Designing a nanobody against a DUF985 domain-containing protein from Plectus sambesii

The target sequence is: MATYLPKNAEALELYKKLQLAAHPECTGWFVEVYRSSLPVLRSEETRTALSSIHFLHDGARPGHWRELKSDELFVWQQGSSLQISIISPDGHLKELVIGNILTDSRAHEYQVAMPANHVFASRVLDSSSYTLTACVVAPAWTMDDFKSCDEAEMLARFPQHAEVIKSYF

The starting nanobody, numbered sequentially along its chain like the target, is: QVQLQESGGGLVQAGGSLRLSCAGSGRIPIGYTRAWFRQAPGKEREFVSSIMGRGDTTVYRDSVKGRFTIARDNAANAVYLQMNSLKPEDTAVYYCAAGASQPFLAYWGQGTQVTVSS

Here is the predicted structure of the unmutated complex.
């Protein structure tokens, strides 16, 4: 079967130089840069303080709705601006764009936090391009903390946001 | 198609030492995380140690800290586990693993038996 690779030439160069791999649970490509050994408590559970990745977002495929029990931070580094939609557990929708605020008037921030237990989705604004972010998760990312959210689940949980939800499917 | 191959297991008396080696094929990027896991009969597989592909950060299970040392040799595409002061509870099949992150270890070896006799 064909390997999932960036089609954008600059993205493909980053994929090779950073030795990225397809993300098994999300669209895009990644590699882990750091994983802390410092212990912290989350409620009564001992975890490690944080992990970080290079994350190369695919302009051709949006990042689908997902939820994490840790805080997650995207820090824009290169490429197109990235739109993020975040829904709180009580149903409040927040949308923002990260990117180079000096060159793209749509971007207002260089970074965004998705707090624990919020659902979120993302898209690269130039569909022929890419976005490179640092992605930091605290406490460190684990599969037990992660949940992919399908369209039926999202619409059942947040029917008041149906149009935004559907735009990422 | 074998991408990771362990060697160096065997039988050793308590208090002794072994050095495990794990050779990677050229398909495994140098920048990937490398890790050792182990599984005793009737027990769940458990994490032993990892070394990040980027930087020198290493992580150890508490029960092996100070006794085990993980190291990598990028020129040989290899990772090692030096095991000192071995105890009978270290008896297990030891597996080498690699992947783009510690939660996503896509490559696994076939395992090498370590038996520590009292």
């Amino acid at each position: 079967m064909a390997t999932y690779l960036p089609k954008n030439a600059e993205a493909l160069e980053l994929y090779k130089k950073l030795q990225l791999a397809a993300h098994p649970e999300c669209t895009g490509w990644f590699v882990e840069v750091y994983r802390s050994s410092l212990p912290v408590l989350r409620s009564e559970e001992t975890r490690t303080a944080l992990s970080s990745i290079h994350f190369l977002h695919d302009g051709a495929r949006p990042g689908h709705w997902r939820e994490l029990k840790s805080d997650e931070l995207f820090v824009w580094q290169q490429g197109s601006s990235l739109q993020i939609s975040i829904i709180s557990p009580d149903g409040h929708l927040k949308e923002l764009v990260i990117g180079n605020i000096l060159t793209d008037s749509r971007a207002h921030e260089y970074q965004v936090a998705m707090p624990a237990n919020h659902v979120f989705a993302s898209r690269v604004l130039d569909s022929s391009s890419y976005t490179l972010t640092a992605c930091v998760v605290a406490p460190a990312w684990t599969m037990d903390d992660f949940k992919s959210c399908d369209e039926a689940e999202m619409l059942a949980r947040f029917p008041q946001h149906a149009e935004v939800i559907k735009s990422y499917f | 198609q074998v991408q990771l191959q362990e060697s160096g297991g065997g039988l050793v008396q308590a208090g002794g030492s072994l050095r495990l080696s794990c050779a990677g094929s050229g398909r495994i990027p140098i920048g990937y995380t490398r890790a050792w896991f182990r599984q005793a009969p009737g027990k769940e597989r458990e994490f032993v140690s990892s070394i990040m592909g980027r930087g020198d950060t290493t992580v150890y299970r508490d029960s092996v800290k100070g006794r085990f040392t993980i190291a990598r040799d990028n020129a040989a595409n290899a990772v090692y586990l030096q095991m000192n002061s071995l105890k009978p509870e270290d008896t297990a099949v030891y597996y080498c693993a690699a992947g783009a992150s510690q939660p996503f270890l896509a490559y696994w070896g076939q395992g090498t038996q370590v038996t520590v006799s009292s």

Every structure and binding outcome here comes from prediction, and nothing has been measured.

What happens when the binder's CDR1 receives the replacement Y32N? The mutant ranks far worse than the starting design, which is kept. Y32 only grazes the target loop at Q19, L20 and A21, and the shorter asparagine makes no lasting contact at all. Such light contact hardly explains so large a drop, though the aromatic ring may also support the shape of the binder's own loop.

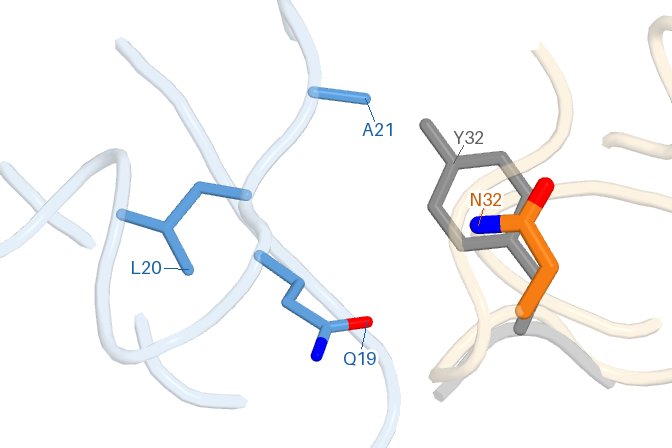
Y32N is shown near target Q19, L20 and A21, with the old side chain in gray, the new one in orange and target residues in blue. Each close-up shows one of several predicted models, with close polar atoms joined by dashes; the text counts only contacts that most of the models share.

How does G31L, one position earlier in CDR1, compare? It ranks about the same and is not kept. The backbone hydrogen bond from G31 to target Q19 survives, the leucine side chain now rests against Q19, and the backbone of binder I30 gains a bond to it too. There is evidently room for a side chain, but the extra contacts bring no predicted benefit.

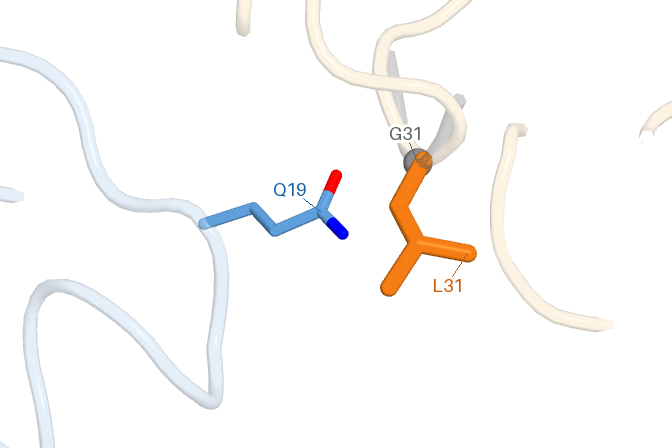
G31L is shown beside target Q19.

What does F104Y do in CDR3? This replacement is predicted to impair binding, so phenylalanine stays. F104 sits among target H23, P24, E25, F30, W141 and M143, a largely aromatic and nonpolar pocket. Tyrosine keeps most of these neighbors but loses H23. Its added hydroxyl may shift the ring in a space that suits the plain one.

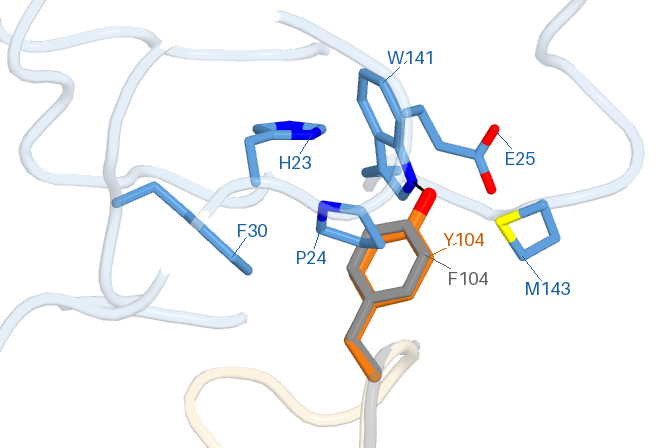
F104Y is shown with target H23, P24, E25, F30, W141 and M143.

How does the binder respond to M52L in CDR2? Predicted binding is essentially unchanged, and the replacement is set aside. M52 lies along a target strand, touching E32, Y34 and R35, whereas leucine reaches only Y34. A nonpolar side chain against that ring may be enough to hold the ranking.

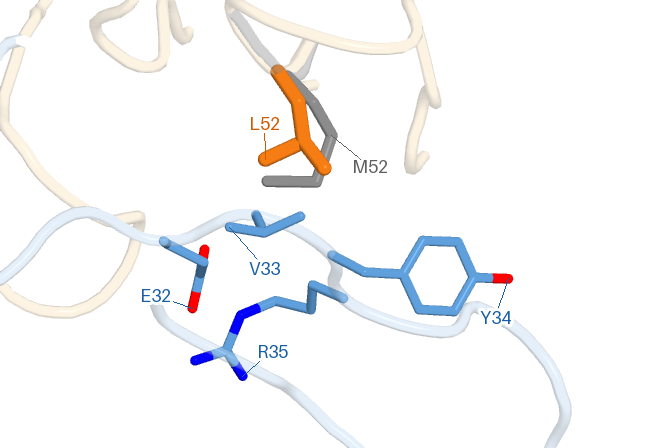
M52L is shown with target E32, V33, Y34 and R35.

What comes of Y32W in CDR1? The mutant ranks better and becomes the best design so far. Where tyrosine only brushed the target loop, tryptophan forms a hydrogen bond to the backbone of Q19 and settles against A21. Its larger ring system carries an NH donor and appears to bridge the gap. Taken with Y32N, this suggests that the position rewards aromatic bulk and reach.

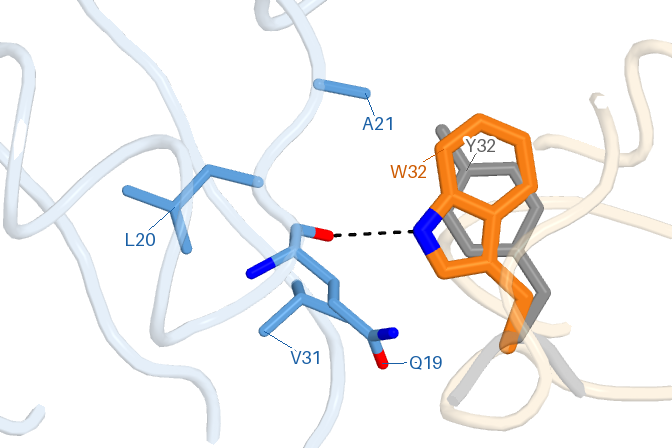
Y32W is shown with target Q19, L20, A21 and V31.

How do R54M in CDR2 and F104Y in CDR3 fare together? They are predicted to diminish binding sharply, and neither is kept. R54 forms a hydrogen bond to the backbone of target L18 and lies against V31 and V33. Methionine cannot donate that bond and merely skims Q19. Y104 gains a hydrogen bond to target E25 but again loses H23. Since F104Y alone was a milder setback in the starting design, losing the arginine probably adds to the cost.

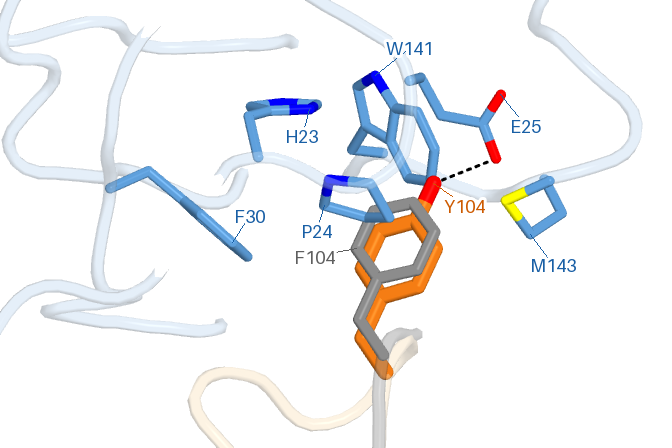
F104Y, from the mutant that also carries R54M, is shown with target H23, P24, E25, F30, W141 and M143.

What is the effect of P103E in CDR3? The mutant ranks level with the best design so far, which keeps its proline. P103 rests against target R35 and W141. Glutamate stays against W141, adds T142 and forms a hydrogen bond to the backbone of M143, but it leaves R35 despite their opposite charges. The gains and the loss may simply offset each other.

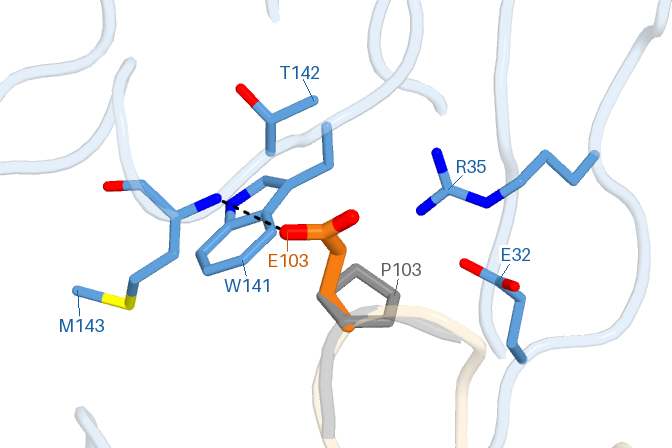
P103E is shown with target E32, R35, W141, T142 and M143.

And what of P103V at the same position? Again the ranking holds steady, and the replacement is not adopted. Valine retains only the contact with target W141. As proline, glutamate and valine all touch that tryptophan and rank alike, neither the proline ring nor its contact with R35 seems essential.

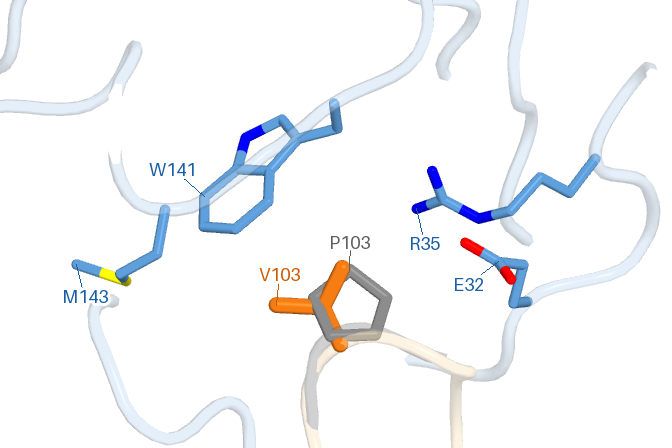
P103V is shown with target E32, R35, W141 and M143.

What follows when CDR3 takes both S101K and F104L? The mutant ranks far worse and is dropped. S101 had fitted against target F30 and E32, with F104 in the neighboring pocket, but the mutant cannot be placed reliably on the target, so its contacts are unknown. A long lysine might crowd the serine's site, and leucine might fill the pocket poorly, but these possibilities cannot be separated.

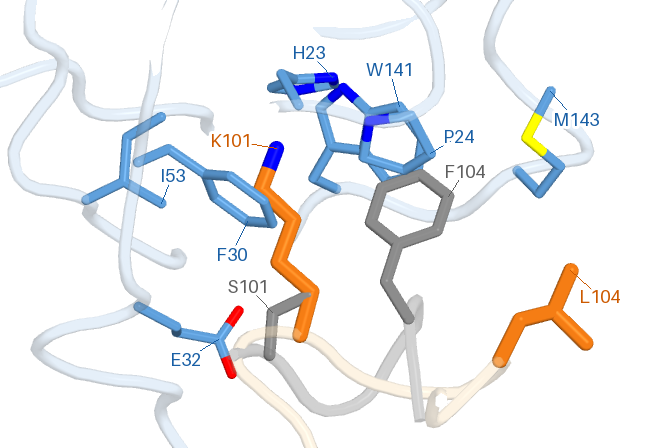
S101K and F104L are shown with the mutant laid onto the earlier design's pose, near target H23, P24, F30, E32, I53, W141 and M143.

Where does pairing I30T in CDR1 with T57N in CDR2 lead? The pair is predicted to improve binding, and both replacements enter the best design so far. Binder position 30 has only a glancing contact with target Q19 before and after. N57 keeps threonine's contact with target Y34 and adds a hydrogen bond to the backbone of R35, while binder R54 loses touch with V33. An amide is well suited to bonding with a strand's exposed backbone, which offers a plausible explanation, but neither replacement is tested alone.

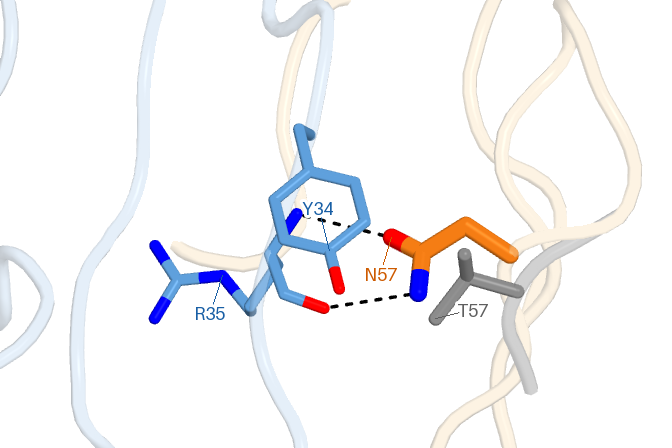
T57N, from the mutant that also carries I30T, is shown with target Y34 and R35.

How does a mutant with P29Q in CDR1 and F104I in CDR3 rank? It ranks worse, so both are discarded. Glutamine touches target Q19 just as proline did. Isoleucine stays against P24, F30, W141 and M143 but misses H23 and E25. Elsewhere, binder M52 gains contact with Y34 and R54 with V31 and V33, while N57 loses its bond to R35. The less completely filled pocket is a likely cause, though P29Q may contribute.

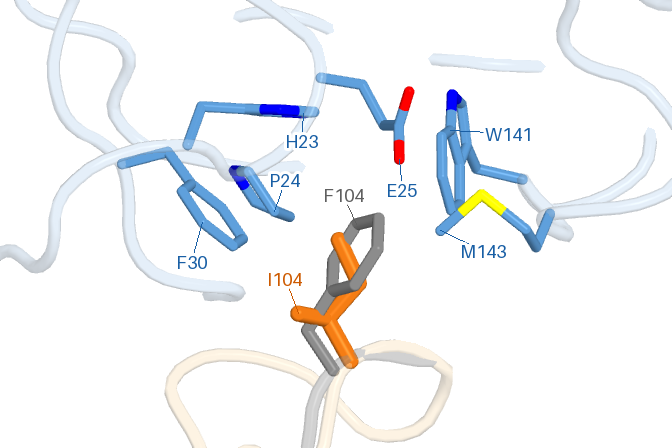
F104I, from the mutant that also carries P29Q, is shown with target H23, P24, E25, F30, W141 and M143.

What do the adjacent CDR3 replacements P103R and F104V produce? They are predicted to impair binding severely and are not carried forward. R103 touches target W141 and T142 but brings its positive charge close to that of R35. The small valine reaches only P24 and F30, leaving much of the pocket vacant. Charge repulsion and lost nonpolar contact could each account for the fall.

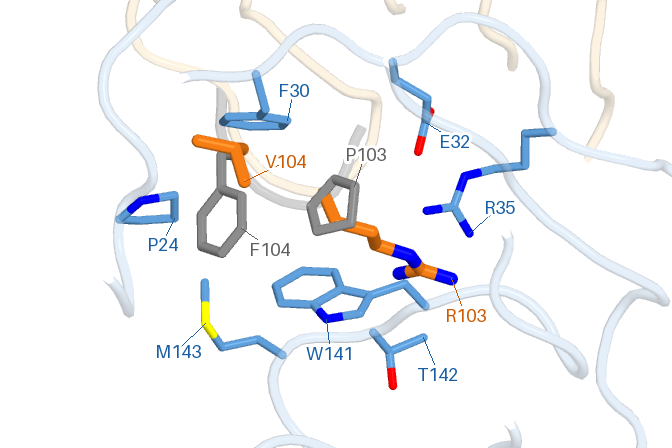
P103R and F104V are shown with target P24, F30, E32, R35, W141, T142 and M143.

What results from combining R54S in CDR2 with F104Y in CDR3? This mutant ranks worse, and the best design so far stands. In that design R54 leans on target L18, whereas the short serine finds no stable partner. Y104 again forms a hydrogen bond to E25, but gives up both H23 and F30. Because F104Y is unfavorable by itself, the result does not establish how much the arginine matters.

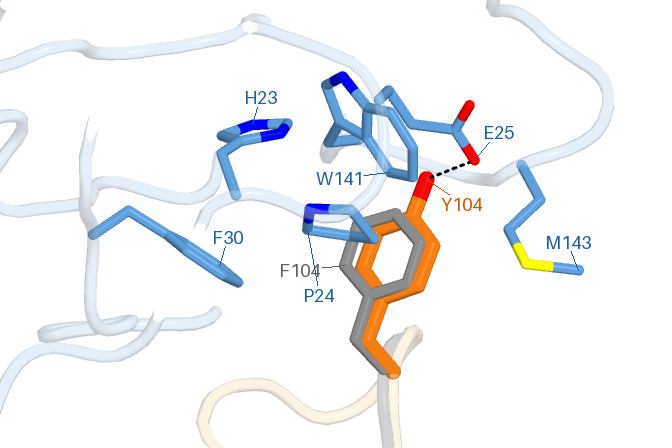
F104Y, from the mutant that also carries R54S, is shown with target H23, P24, E25, F30, W141 and M143.

How do N57V in CDR2 and A100K in CDR3 affect the design? Together they are predicted to diminish binding greatly, and neither is retained. Valine still touches target Y34 but has no polar group to bond with the backbone of R35. K100 keeps alanine's contact with F30 and its backbone pairing with E32, and adds contact with A21 and a hydrogen bond to the backbone of A22. Binder M52 gains Y34, but F104 loses H23 and E25. The bulky lysine may disturb the seating of CDR3, although its effect cannot be told apart from that of N57V.

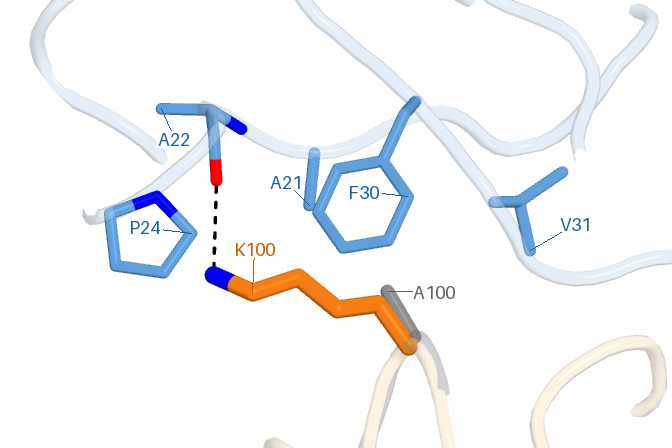
A100K, from the mutant that also carries N57V, is shown with target A21, A22, P24, F30 and V31.

What does M52I change in CDR2? It is predicted to boost binding and joins the best design so far. In the preceding design M52 touches only target E32, while isoleucine covers E32, Y34 and R35, and binder R54 gains a hydrogen bond to Q19. Isoleucine branches nearer the backbone than leucine and may fit this strand more snugly, though the neutral M52L was tried in an earlier design.

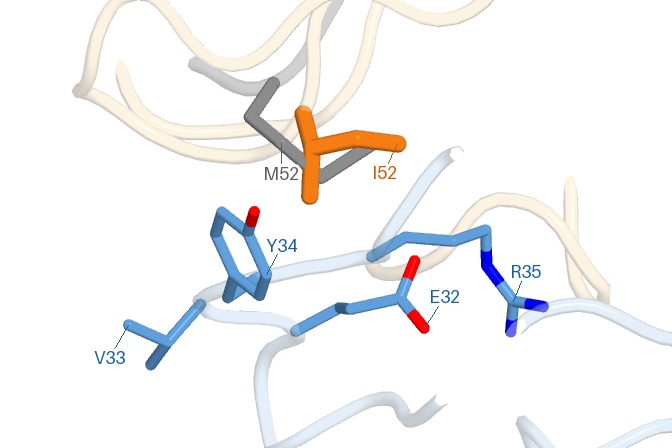
M52I is shown with target E32, V33, Y34 and R35.

The best design overall carries I30T, Y32W, M52I and T57N, ranks far better than the start and has a confidently predicted interface.

Its sequence is: QVQLQESGGGLVQAGGSLRLSCAGSGRIPTGWTRAWFRQAPGKEREFVSSIIGRGDNTVYRDSVKGRFTIARDNAANAVYLQMNSLKPEDTAVYYCAAGASQPFLAYWGQGTQVTVSS

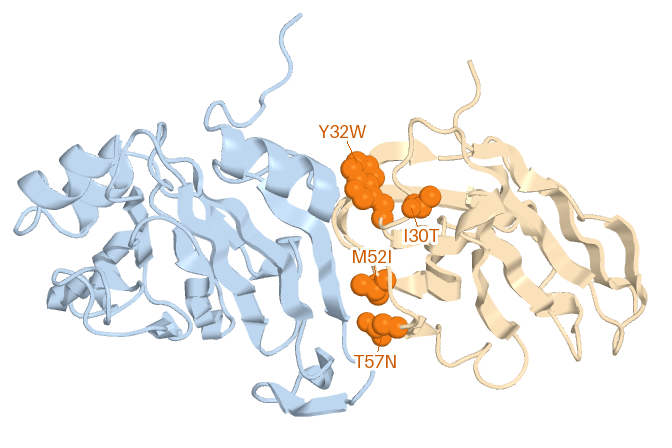
The whole final complex is shown with the target in pale blue, the binder in pale orange and the side chains that differ from the start as orange spheres.

The predictions favor a binder that follows the target strand from F30 to R35 and grips the loops nearby. In CDR3, they favor phenylalanine at 104 for the pocket around target P24, F30 and W141, with the small A100 and S101 retained and the backbones of A100 and Q102 bonding to target E32. In CDR2, they favor isoleucine at 52 against the strand, asparagine at 57 (adopted together with T30) bonding to the backbone of R35, and probably the long R54, which ends up bonding to target Q19 and the backbone of K17. In CDR1, they favor tryptophan at 32, reaching target Q19 and A21.

Binder position 31 tolerates leucine, and 103 tolerates glutamate or valine, without predicted gain. The clearest things to avoid are a small polar residue such as asparagine at 32 and tyrosine at 104. Smaller aliphatic residues at 104, lysine at 100 or 101, arginine at 103 beside target R35, and the loss of R54 or N57 also look unfavorable, although each appears only in combination with another replacement.